Biochemist: The target is acyl-coenzyme A thioesterase THEM4 from Nocardiaceae: MSSTWTLPDDVVLPEPPADHPGPGAPVPQHWSKCFGCGDDQPTGLGMEFTTGEGLEVIGRFEVAKRYQGGPGFIHGGILMTAFDEAQGMACNAALRSAVVTAHLGIDFARPIPLGAVLELRARVEGTVRRKVYTRSEARIVEGPLADPDVIVGSSYGLFIVVGHEHFAKGKDFADGLPGNDQDISAV

The starting nanobody, numbered sequentially along its chain, is: QVQLQESGGGLVQAGGSLRLSCTVSGRTSSMSAMGWFRQAAGKGREFVAAMRLLSGYTYHTDSVKGRFTISKDSAKNTMYLQMNSLKPEDTAVYYCAHKGNFRGYRDAEEYANWGQGTQVTVSS

Co-folded model of the target and the binder:
Amino acid sequence: MSSTWTLPDDVVLPEPPADHPGPGAPVPQHWSKCFGCGDDQPTGLGMEFTTGEGLEVIGRFEVAKRYQGGPGFIHGGILMTAFDEAQGMACNAALRSAVVTAHLGIDFARPIPLGAVLELRARVEGTVRRKVYTRSEARIVEGPLADPDVIVGSSYGLFIVVGHEHFAKGKDFADGLPGNDQDISAV
Amino acid sequence: QVQLQESGGGLVQAGGSLRLSCTVSGRTSSMSAMGWFRQAAGKGREFVAAMRLLSGYTYHTDSVKGRFTISKDSAKNTMYLQMNSLKPEDTAVYYCAHKGNFRGYRDAEEYANWGQGTQVTVSS
């Protein structure tokens, strides 16, 4: 275990929702302007999600030139954003509830070049009351340095279940800025 | 590189249906998007519909929602546009197009690869 994050002894694995789709089904964006998954966010990652086995979600995105940190390589913060999105989507898929990030741990294992297509697999490890513990791994599946057998990064997360009123508060902050009147909804 | 060929155009009466096909050859990324655009005489290319190849998530311009459906058959490397309840204003040359990612999927200028086009004529 490469993180100080230890899963509590009293976690409960969630039961899948009654209508949970099988593997390979599309997972909708949580809103169109999201930096992670939004299809109407020109500066965002444009991550696409599908269901995996059980309650796992699988996200993919291309490491575009605008995401570089050091020349030719992904900025570590972009990978962190991708892990945050993937693990949040795993929470939404498993719980059908809105969540917010409380903690993320990330291990950077291998360099990730521009032009790579990253695949992030994410899952809920367990819940305790409003706390949701998650895990995710990233691999390069297309493009430079592609090797689907090699983990290039891994992440452990703690998310907190929130009510829909949380997003209503956020709308107040957004209304003073141009362009963001789109509906905000969970998966 | 990616090559595209449309088929299925023709003359149809208003209220009728057509299914356009777009055969795809060459290598595509899992992050690719496919689109349908149309061009009426004297106008620019107008966005009709698009699909993200990995997830299968689809987008339709408002004027065709409920009437047109984009879909794919991955085994045949073919994308379709099912056009129902056709109207005279749907008359155009229809093009399929490919881009390496979904970003800017509504914008014709963002698409790298195009088919030759197929004429759809809807008579009143």
């Amino acid at each position: 275990m490469s993180s100080t994050w230890t899963l509590p002894d009293d976690v409960v694995l969630p039961e899948p929702p009654a209508d949970h789709p099988g593997p390979g089904a599309p997972v909708p964006q949580h809103w169109s302007k999201c930096f992670g998954c939004g299809d109407d966010q020109p500066t965002g990652l444009g991550m696409e999600f599908t269901t995996g086995e059980g309650l796992e979600v699988i996200g993919r995105f291309e490491v575009a030139k605008r995401y570089q940190g050091g020349p030719g390589f992904i900025h570590g913060g972009i990978l962190m954003t991708a892990f945050d999105e993937a693990q949040g989507m795993a929470c939404n898929a498993a719980l059908r509830s809105a969540v917010v990030t409380a903690h993320l741990g990330i291990d950077f294992a291998r360099p990730i070049p521009l032009g790579a297509v990253l695949e992030l697999r994410a899952r809920v490890e367990g819940t305790v009351r409003r706390k949701v513990y998650t895990r995710s791994e990233a691999r390069i599946v297309e493009g430079p340095l592609a090797d689907p057998d090699v983990i290039v990064g891994s992440s452990y997360g703690l998310f907190i279940v929130v009510g829909h009123e949380h997003f209503a508060k956020g709308k107040d902050f957004a209304d003073g800025l141009p362009g963001n009147d789109q509906d905000i909804s969970a998966v | 590189q990616v090559q595209l060929q449309e088929s299925g155009g023709g003359l149809v009466q208003a209220g009728g249906s057509l299914r356009l096909s777009c055969t795809v050859s060459g290598r595509t990324s899992s992050m690719s998007a496919m689109g349908w655009f149309r061009q009426a005489a004297g106008k620019g290319r107008e966005f009709v519909a698009a699909m993200r190849l990995l997830s299968g998530y689809t987008y339709h311009t408002d004027s065709v929602k409920g009437r047109f459906t984009i879909s794919k058959d991955s085994a045949k490397n073919t994308m379709y546009l099912q056009m129902n309840s056709l109207k005279p204003e749907d008359t155009a040359v229809y093009y399929c197009a490919h881009k390496g990612n979904f970003r800017g999927y509504r914008d014709a200028e963002e698409y790298a690869n195009w088919g030759q086009g197929t004429q759809v004529t809807v008579s009143s």

Structural biologist: All structures and binding outcomes here are computational predictions, and none has been measured.

Biochemist: The first mutant has Y57L and Y59K in the binder's CDR2. What happens?

Structural biologist: Y57 has no consistent contact, while Y59 rests against and hydrogen-bonds to the target's D39. Predicted affinity falls, so the starting design remains the parent, the best so far. With no reliable pose, I can only infer that a lysine's charge may not replace the tyrosine's fit.

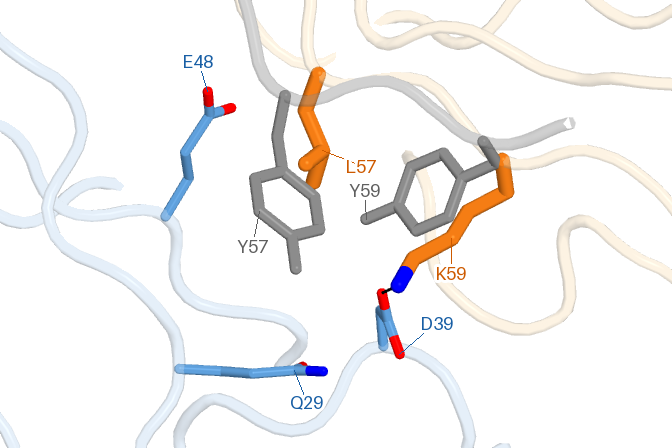
Y57L and Y59K with target Q29, D39 and E48, showing old side chains in gray, new ones in orange and target residues in blue. In every panel, a dashed line is a polar contact in that particular model; the text counts only contacts that most of the models share.

Biochemist: What about S30P with S55D?

Structural biologist: S30, in CDR1, hydrogen-bonds to target R60 and E142, and S55, in CDR2, to target E48. The pair is expected to reduce affinity. Its placement is uncertain, but proline lacks serine's hydroxyl and backbone NH, and aspartate could repel E48.

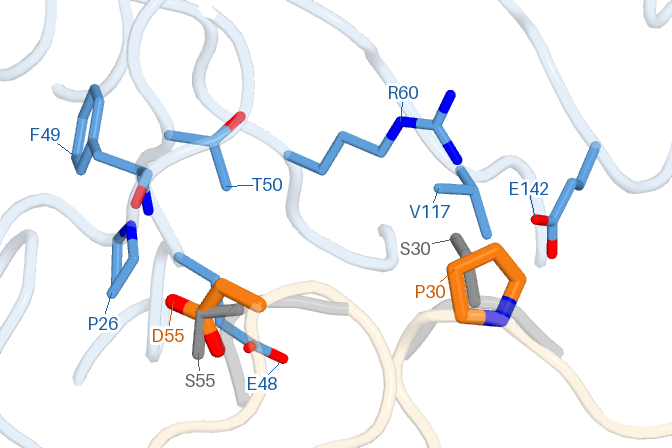
S30P and S55D, overlaid on the parent's pose, with target E48, R60 and E142.

Biochemist: And S55R with N101H?

Structural biologist: S55 bonds to target E48, and N101, in CDR3, only grazes target E62. Predicted affinity is lower, and no convincing pose emerges. Arginine complements E48 in charge but may be too long here, though the histidine could also be responsible.

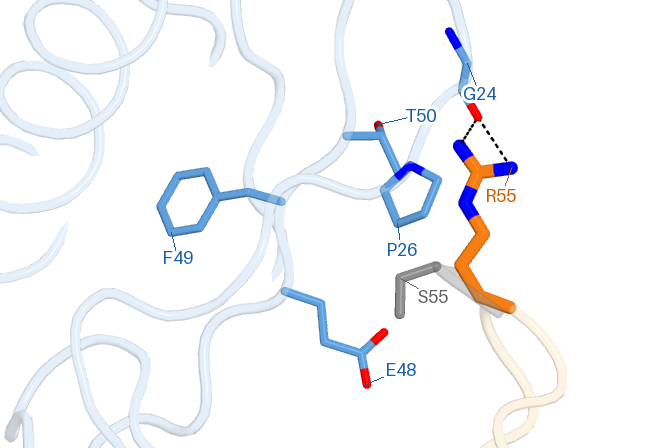
S55R with target P26, E48 and T50.

Biochemist: How do R52Y and Y59F fare?

Structural biologist: R52, in CDR2, forms a salt bridge with target E48 and a hydrogen bond to the target's G46 backbone, while Y59 bonds to D39. This mutant is expected to be a weaker binder. It cannot be placed reliably, plausibly because both the positive charge and Y59's hydroxyl are gone.

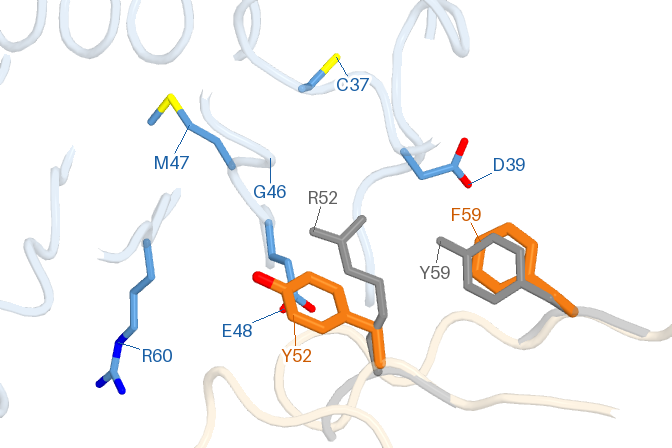
R52Y and Y59F, overlaid on the parent's pose, with target D39, G46 and E48.

Biochemist: Take M31L with Y105K.

Structural biologist: M31, in CDR1, lies across target E48, R60, F61 and V117, and Y105, in CDR3, brushes target D39. The combination is predicted to be damaging. Leucine's shape may fit that surface poorly, but without a dependable pose the cause stays open.

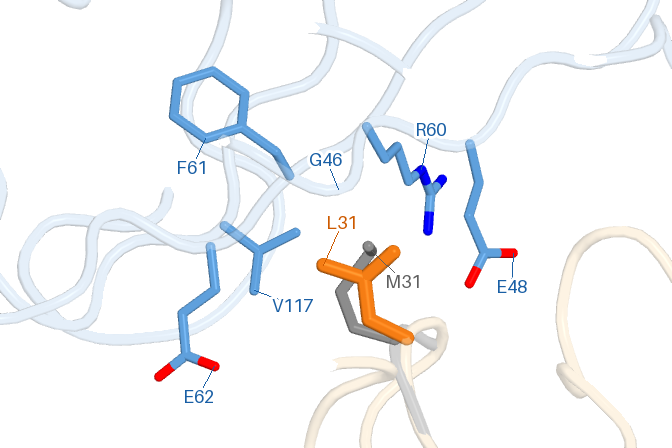
M31L with target E48, R60, F61 and V117.

Biochemist: What do R52H and Y105N do?

Structural biologist: R52 holds target E48 and G46, whereas Y105 is marginal at D39. Predicted affinity falls, and the binding mode is unresolved. Histidine is shorter than arginine and mostly neutral, so it probably cannot sustain the salt bridge.

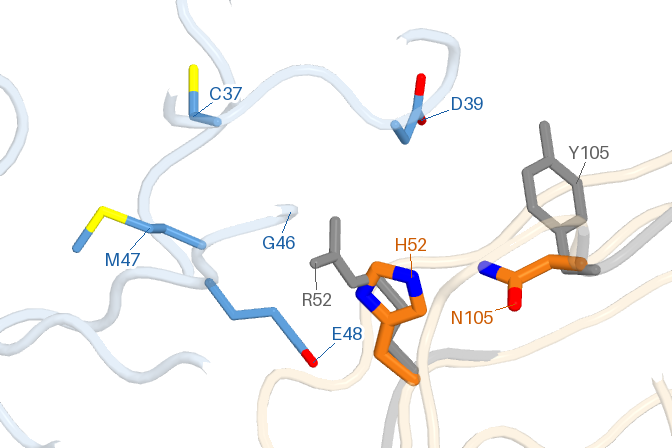
R52H and Y105N, overlaid on the parent's pose, with target D39, G46 and E48.

Biochemist: Suppose S55D is paired with Y57F.

Structural biologist: S55 bonds to target E48, and Y57 has no lasting partner. These edits are expected to reduce affinity. No trustworthy pose results, but both S55D mutants lose ground, consistent with an acid being unwelcome beside E48.

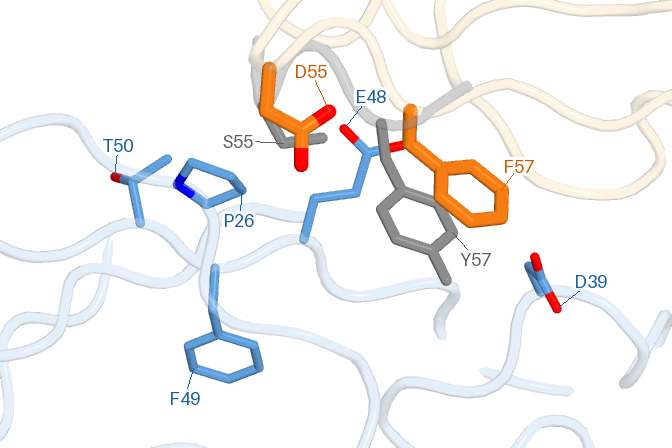
S55D and Y57F with target P26, D39 and E48.

Biochemist: And S55G with Y59M?

Structural biologist: The binder's serine and tyrosine hydrogen-bond to target E48 and D39, respectively. Predicted affinity is lower. The pose is unclear, though neither replacement has a hydroxyl to offer those carboxylates.

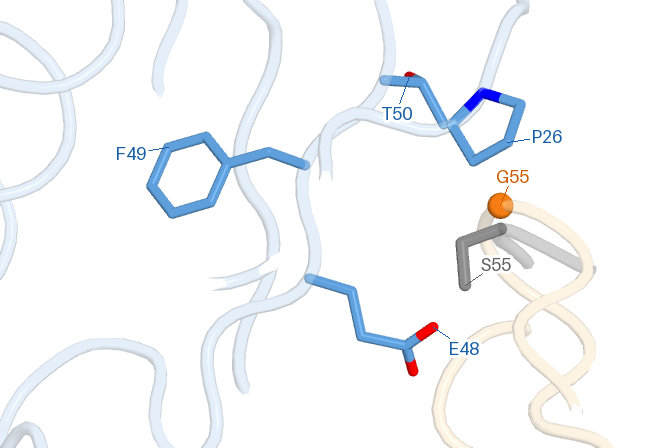
S55G, overlaid on the parent's pose, with target P26, E48 and T50.

Biochemist: What comes of R52G with S55R?

Structural biologist: Both original residues engage target E48. The mutant is expected to be a weaker binder, with no settled pose, so the starting design is still the parent. An arginine at binder position 55 apparently cannot stand in for R52.

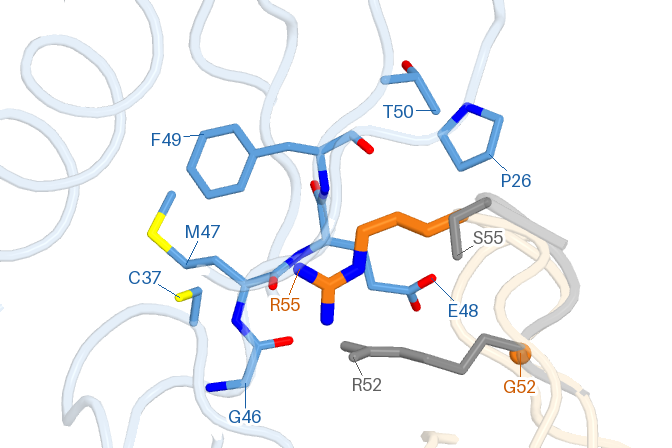
R52G and S55R, overlaid on the parent's pose, with target G46, E48 and F49.

Biochemist: How about G100K and R103L in CDR3?

Structural biologist: G100 scarcely reaches target E62. R103 hydrogen-bonds to the target's G44 backbone and Y67, but lies against the like-charged R66. Predicted affinity rises, and this mutant becomes the parent.

K100 forms a salt bridge with E62, L103 settles against target D39 and G46, and binder N101 gains a hydrogen bond to E62. Binder M31 loses touch with E48, and R52 loses its G46 bond. Adding an attraction and removing a repulsion probably outweigh those losses, though the edits' shares cannot be separated.

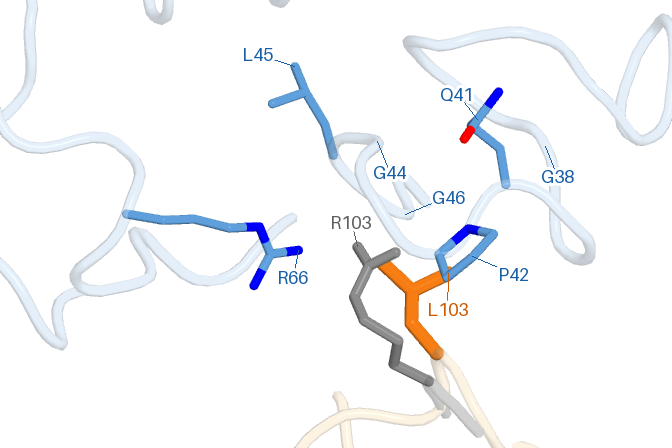
R103L with target G44, G46 and R66.

Biochemist: On that parent, what do S55T and Y57R do?

Structural biologist: S55 touches and bonds to target E48. Y57 now leans on target P26 and bonds to the backbone of target V27. The pair is predicted to be advantageous and is carried forward.

T55 keeps a hydrogen bond to E48 and also contacts P26, R57 forms a salt bridge with target D39, and binder R52 regains its G46 bond. Threonine likely suits the spot by retaining a hydroxyl while adding a methyl group, and arginine complements the acidic loop. Either could supply the gain.

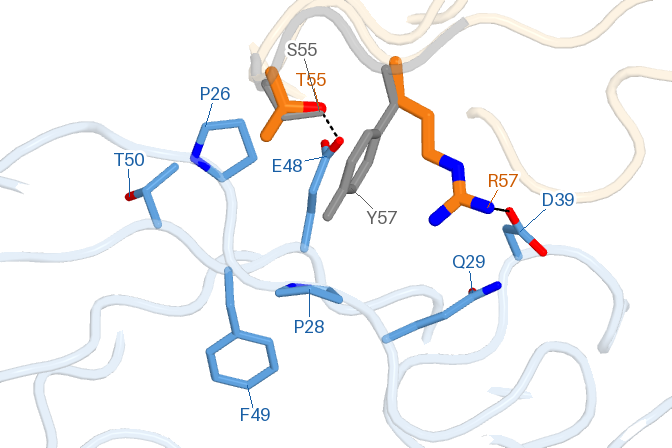
S55T and Y57R with target P26, D39 and E48.

Biochemist: What about T55N with N101D?

Structural biologist: T55 sits against target P26 and E48, bonding to the latter, and N101 bonds to target E62. Predicted affinity falls sharply, and the parent stands. No reliable pose remains, but aspartate would put a negative charge beside E62, and asparagine may not reproduce threonine's compact fit.

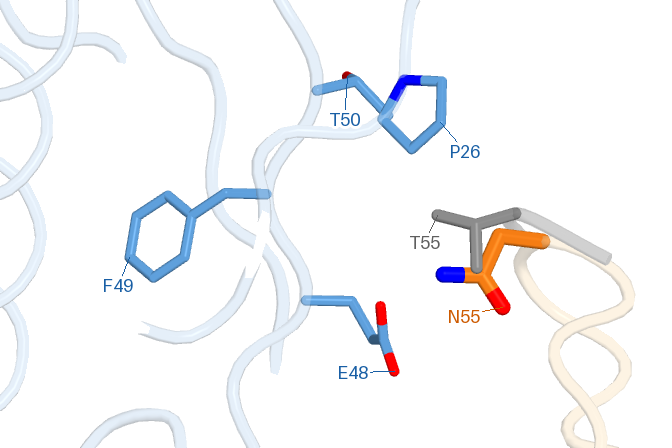
T55N with target P26, E48 and T50.

Biochemist: And M31V with S32G in CDR1?

Structural biologist: M31 covers target R60, F61 and V117, while S32 has no regular contact. Predicted affinity is higher, making this the new parent. V31 touches the same residues and G32 still has no steady partner, so the contacts don't explain the gain. A less flexible valine or a more pliable loop might contribute.

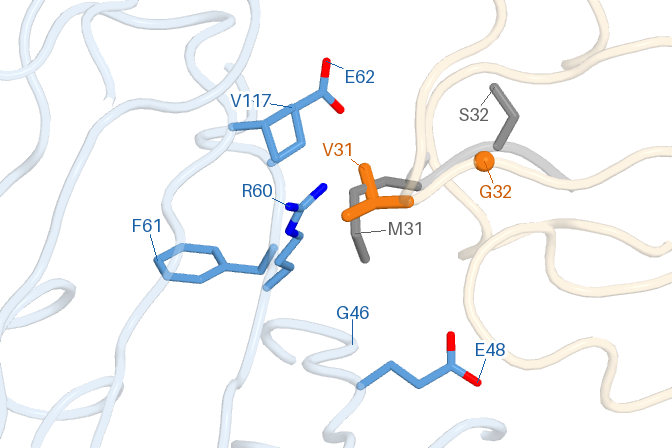
M31V and S32G with target R60, F61 and V117.

Biochemist: What if V31M and K100G restore those starting residues?

Structural biologist: V31 lies on target R60, F61 and V117. K100 has its salt bridge to target E62 and, in this parent, a hydrogen bond to the target's G115 backbone. The mutant is expected to be a much weaker binder and is set aside.

M31 keeps valine's contacts and adds E62, but G100 hardly meets E62. Losing the lysine's interactions is the likelier cause, though the methionine may also count.

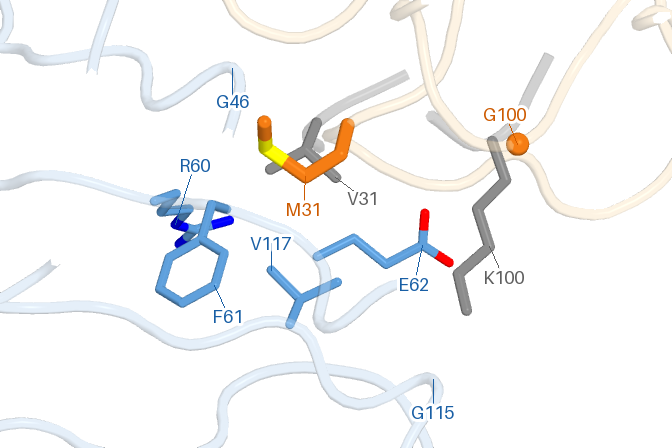
V31M and K100G with target F61, E62, G115 and V117.

Biochemist: How do S30A and T55I turn out?

Structural biologist: S30 hydrogen-bonds to target R60 and E142, and T55 bonds to E48 while touching P26. The edits are expected to reduce affinity greatly, so neither is kept.

A30 retains only the backbone bond to E142, I55 touches only P26, and binder V31 loses target F61. Both edits remove a hydroxyl, which suggests that nonpolar contact cannot replace those hydrogen bonds.

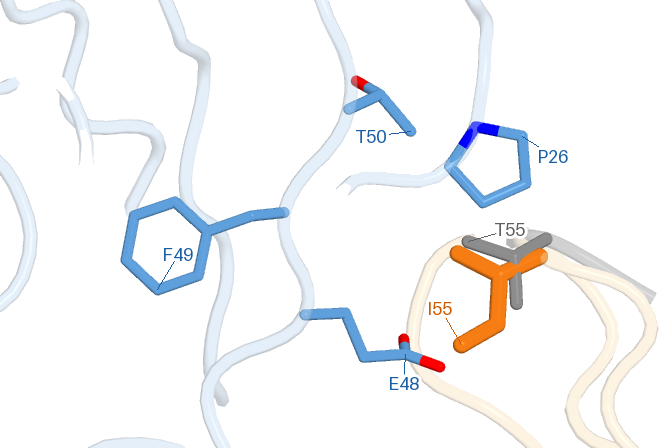
T55I with target P26, E48 and T50.

Biochemist: Take R52D with Y59T.

Structural biologist: R52 pairs with target E48 and bonds to the G46 backbone, and Y59 bonds to target D39. Predicted affinity is far lower, leaving the parent in place. The pose is undetermined, but aspartate likely turns attraction to E48 into repulsion, and threonine's hydroxyl may fall short of D39.

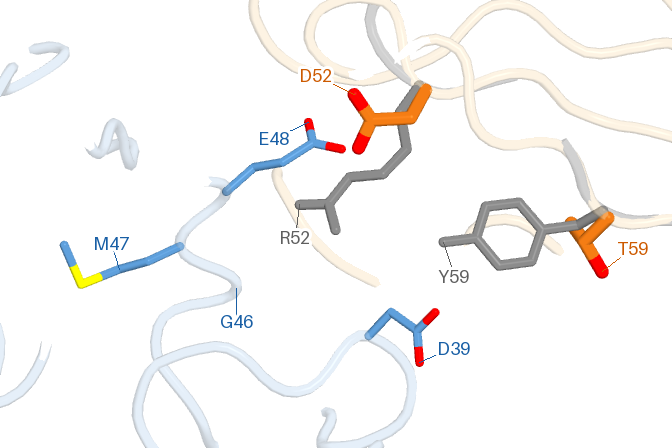
R52D and Y59T, overlaid on the parent's pose, with target D39, G46 and E48.

Biochemist: And L54M with Y59P?

Structural biologist: L54, in CDR2, rests on target E48 and T50, and Y59 lies against D39 and bonds to it. This pair is predicted to be damaging and is dropped.

M54 contacts E48 and R60, while P59 only skims D39. New salt bridges link binder R52 to D39 and binder R57 to E48, and binder Y105 bonds to target D40. These apparently fail to make up for losing the tyrosine, or for any loop distortion from proline.

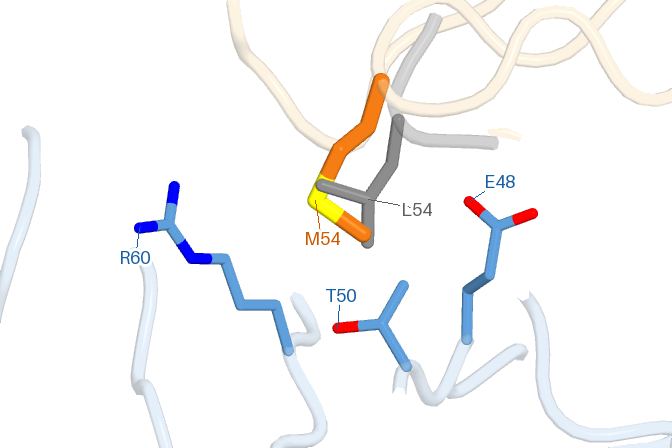
L54M with target E48, T50 and R60.

Biochemist: Which design is best overall?

Structural biologist: The one carrying M31V, S32G, S55T, Y57R, G100K and R103L. Its predicted affinity is far higher than at the start, and its modelled interface is moderately confident.

Its sequence is: QVQLQESGGGLVQAGGSLRLSCTVSGRTSSVGAMGWFRQAAGKGREFVAAMRLLTGRTYHTDSVKGRFTISKDSAKNTMYLQMNSLKPEDTAVYYCAHKKNFLGYRDAEEYANWGQGTQVTVSS

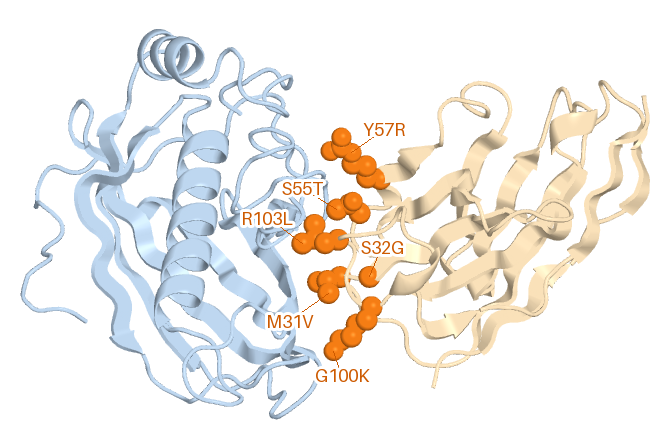
The final complex, with the target in pale blue, the binder in pale orange and side chains that differ from the start as orange spheres.

Biochemist: So what does this target want from a binder?

Structural biologist: The predictions favor positive charges and hydrogen-bond donors facing its acidic residues. On the target's strands, E48 takes the binder's R52 and the small hydroxyl-bearing T55, E62 takes K100 and the neutral N101, and E142 takes S29 and S30, with S30 also bonding to R60. The target's loop residue D39 takes R57 and Y59.

Nonpolar side chains complete the fit: binder V31 against target R60, F61 and V117, L54 against E48 and T50, F102 against D39, and L103 against G46.

The predictions disfavor acids at binder positions 52, 55 and 101, loss of the hydroxyls at 30 and 55, and probably a positive charge beside target R66. Every mutant replacing R52 or Y59 has lower predicted affinity, and so do those with arginine at 55, suggesting that charge helps only where the side chain also fits. Since the edits all come in pairs, these preferences for single positions remain inferences.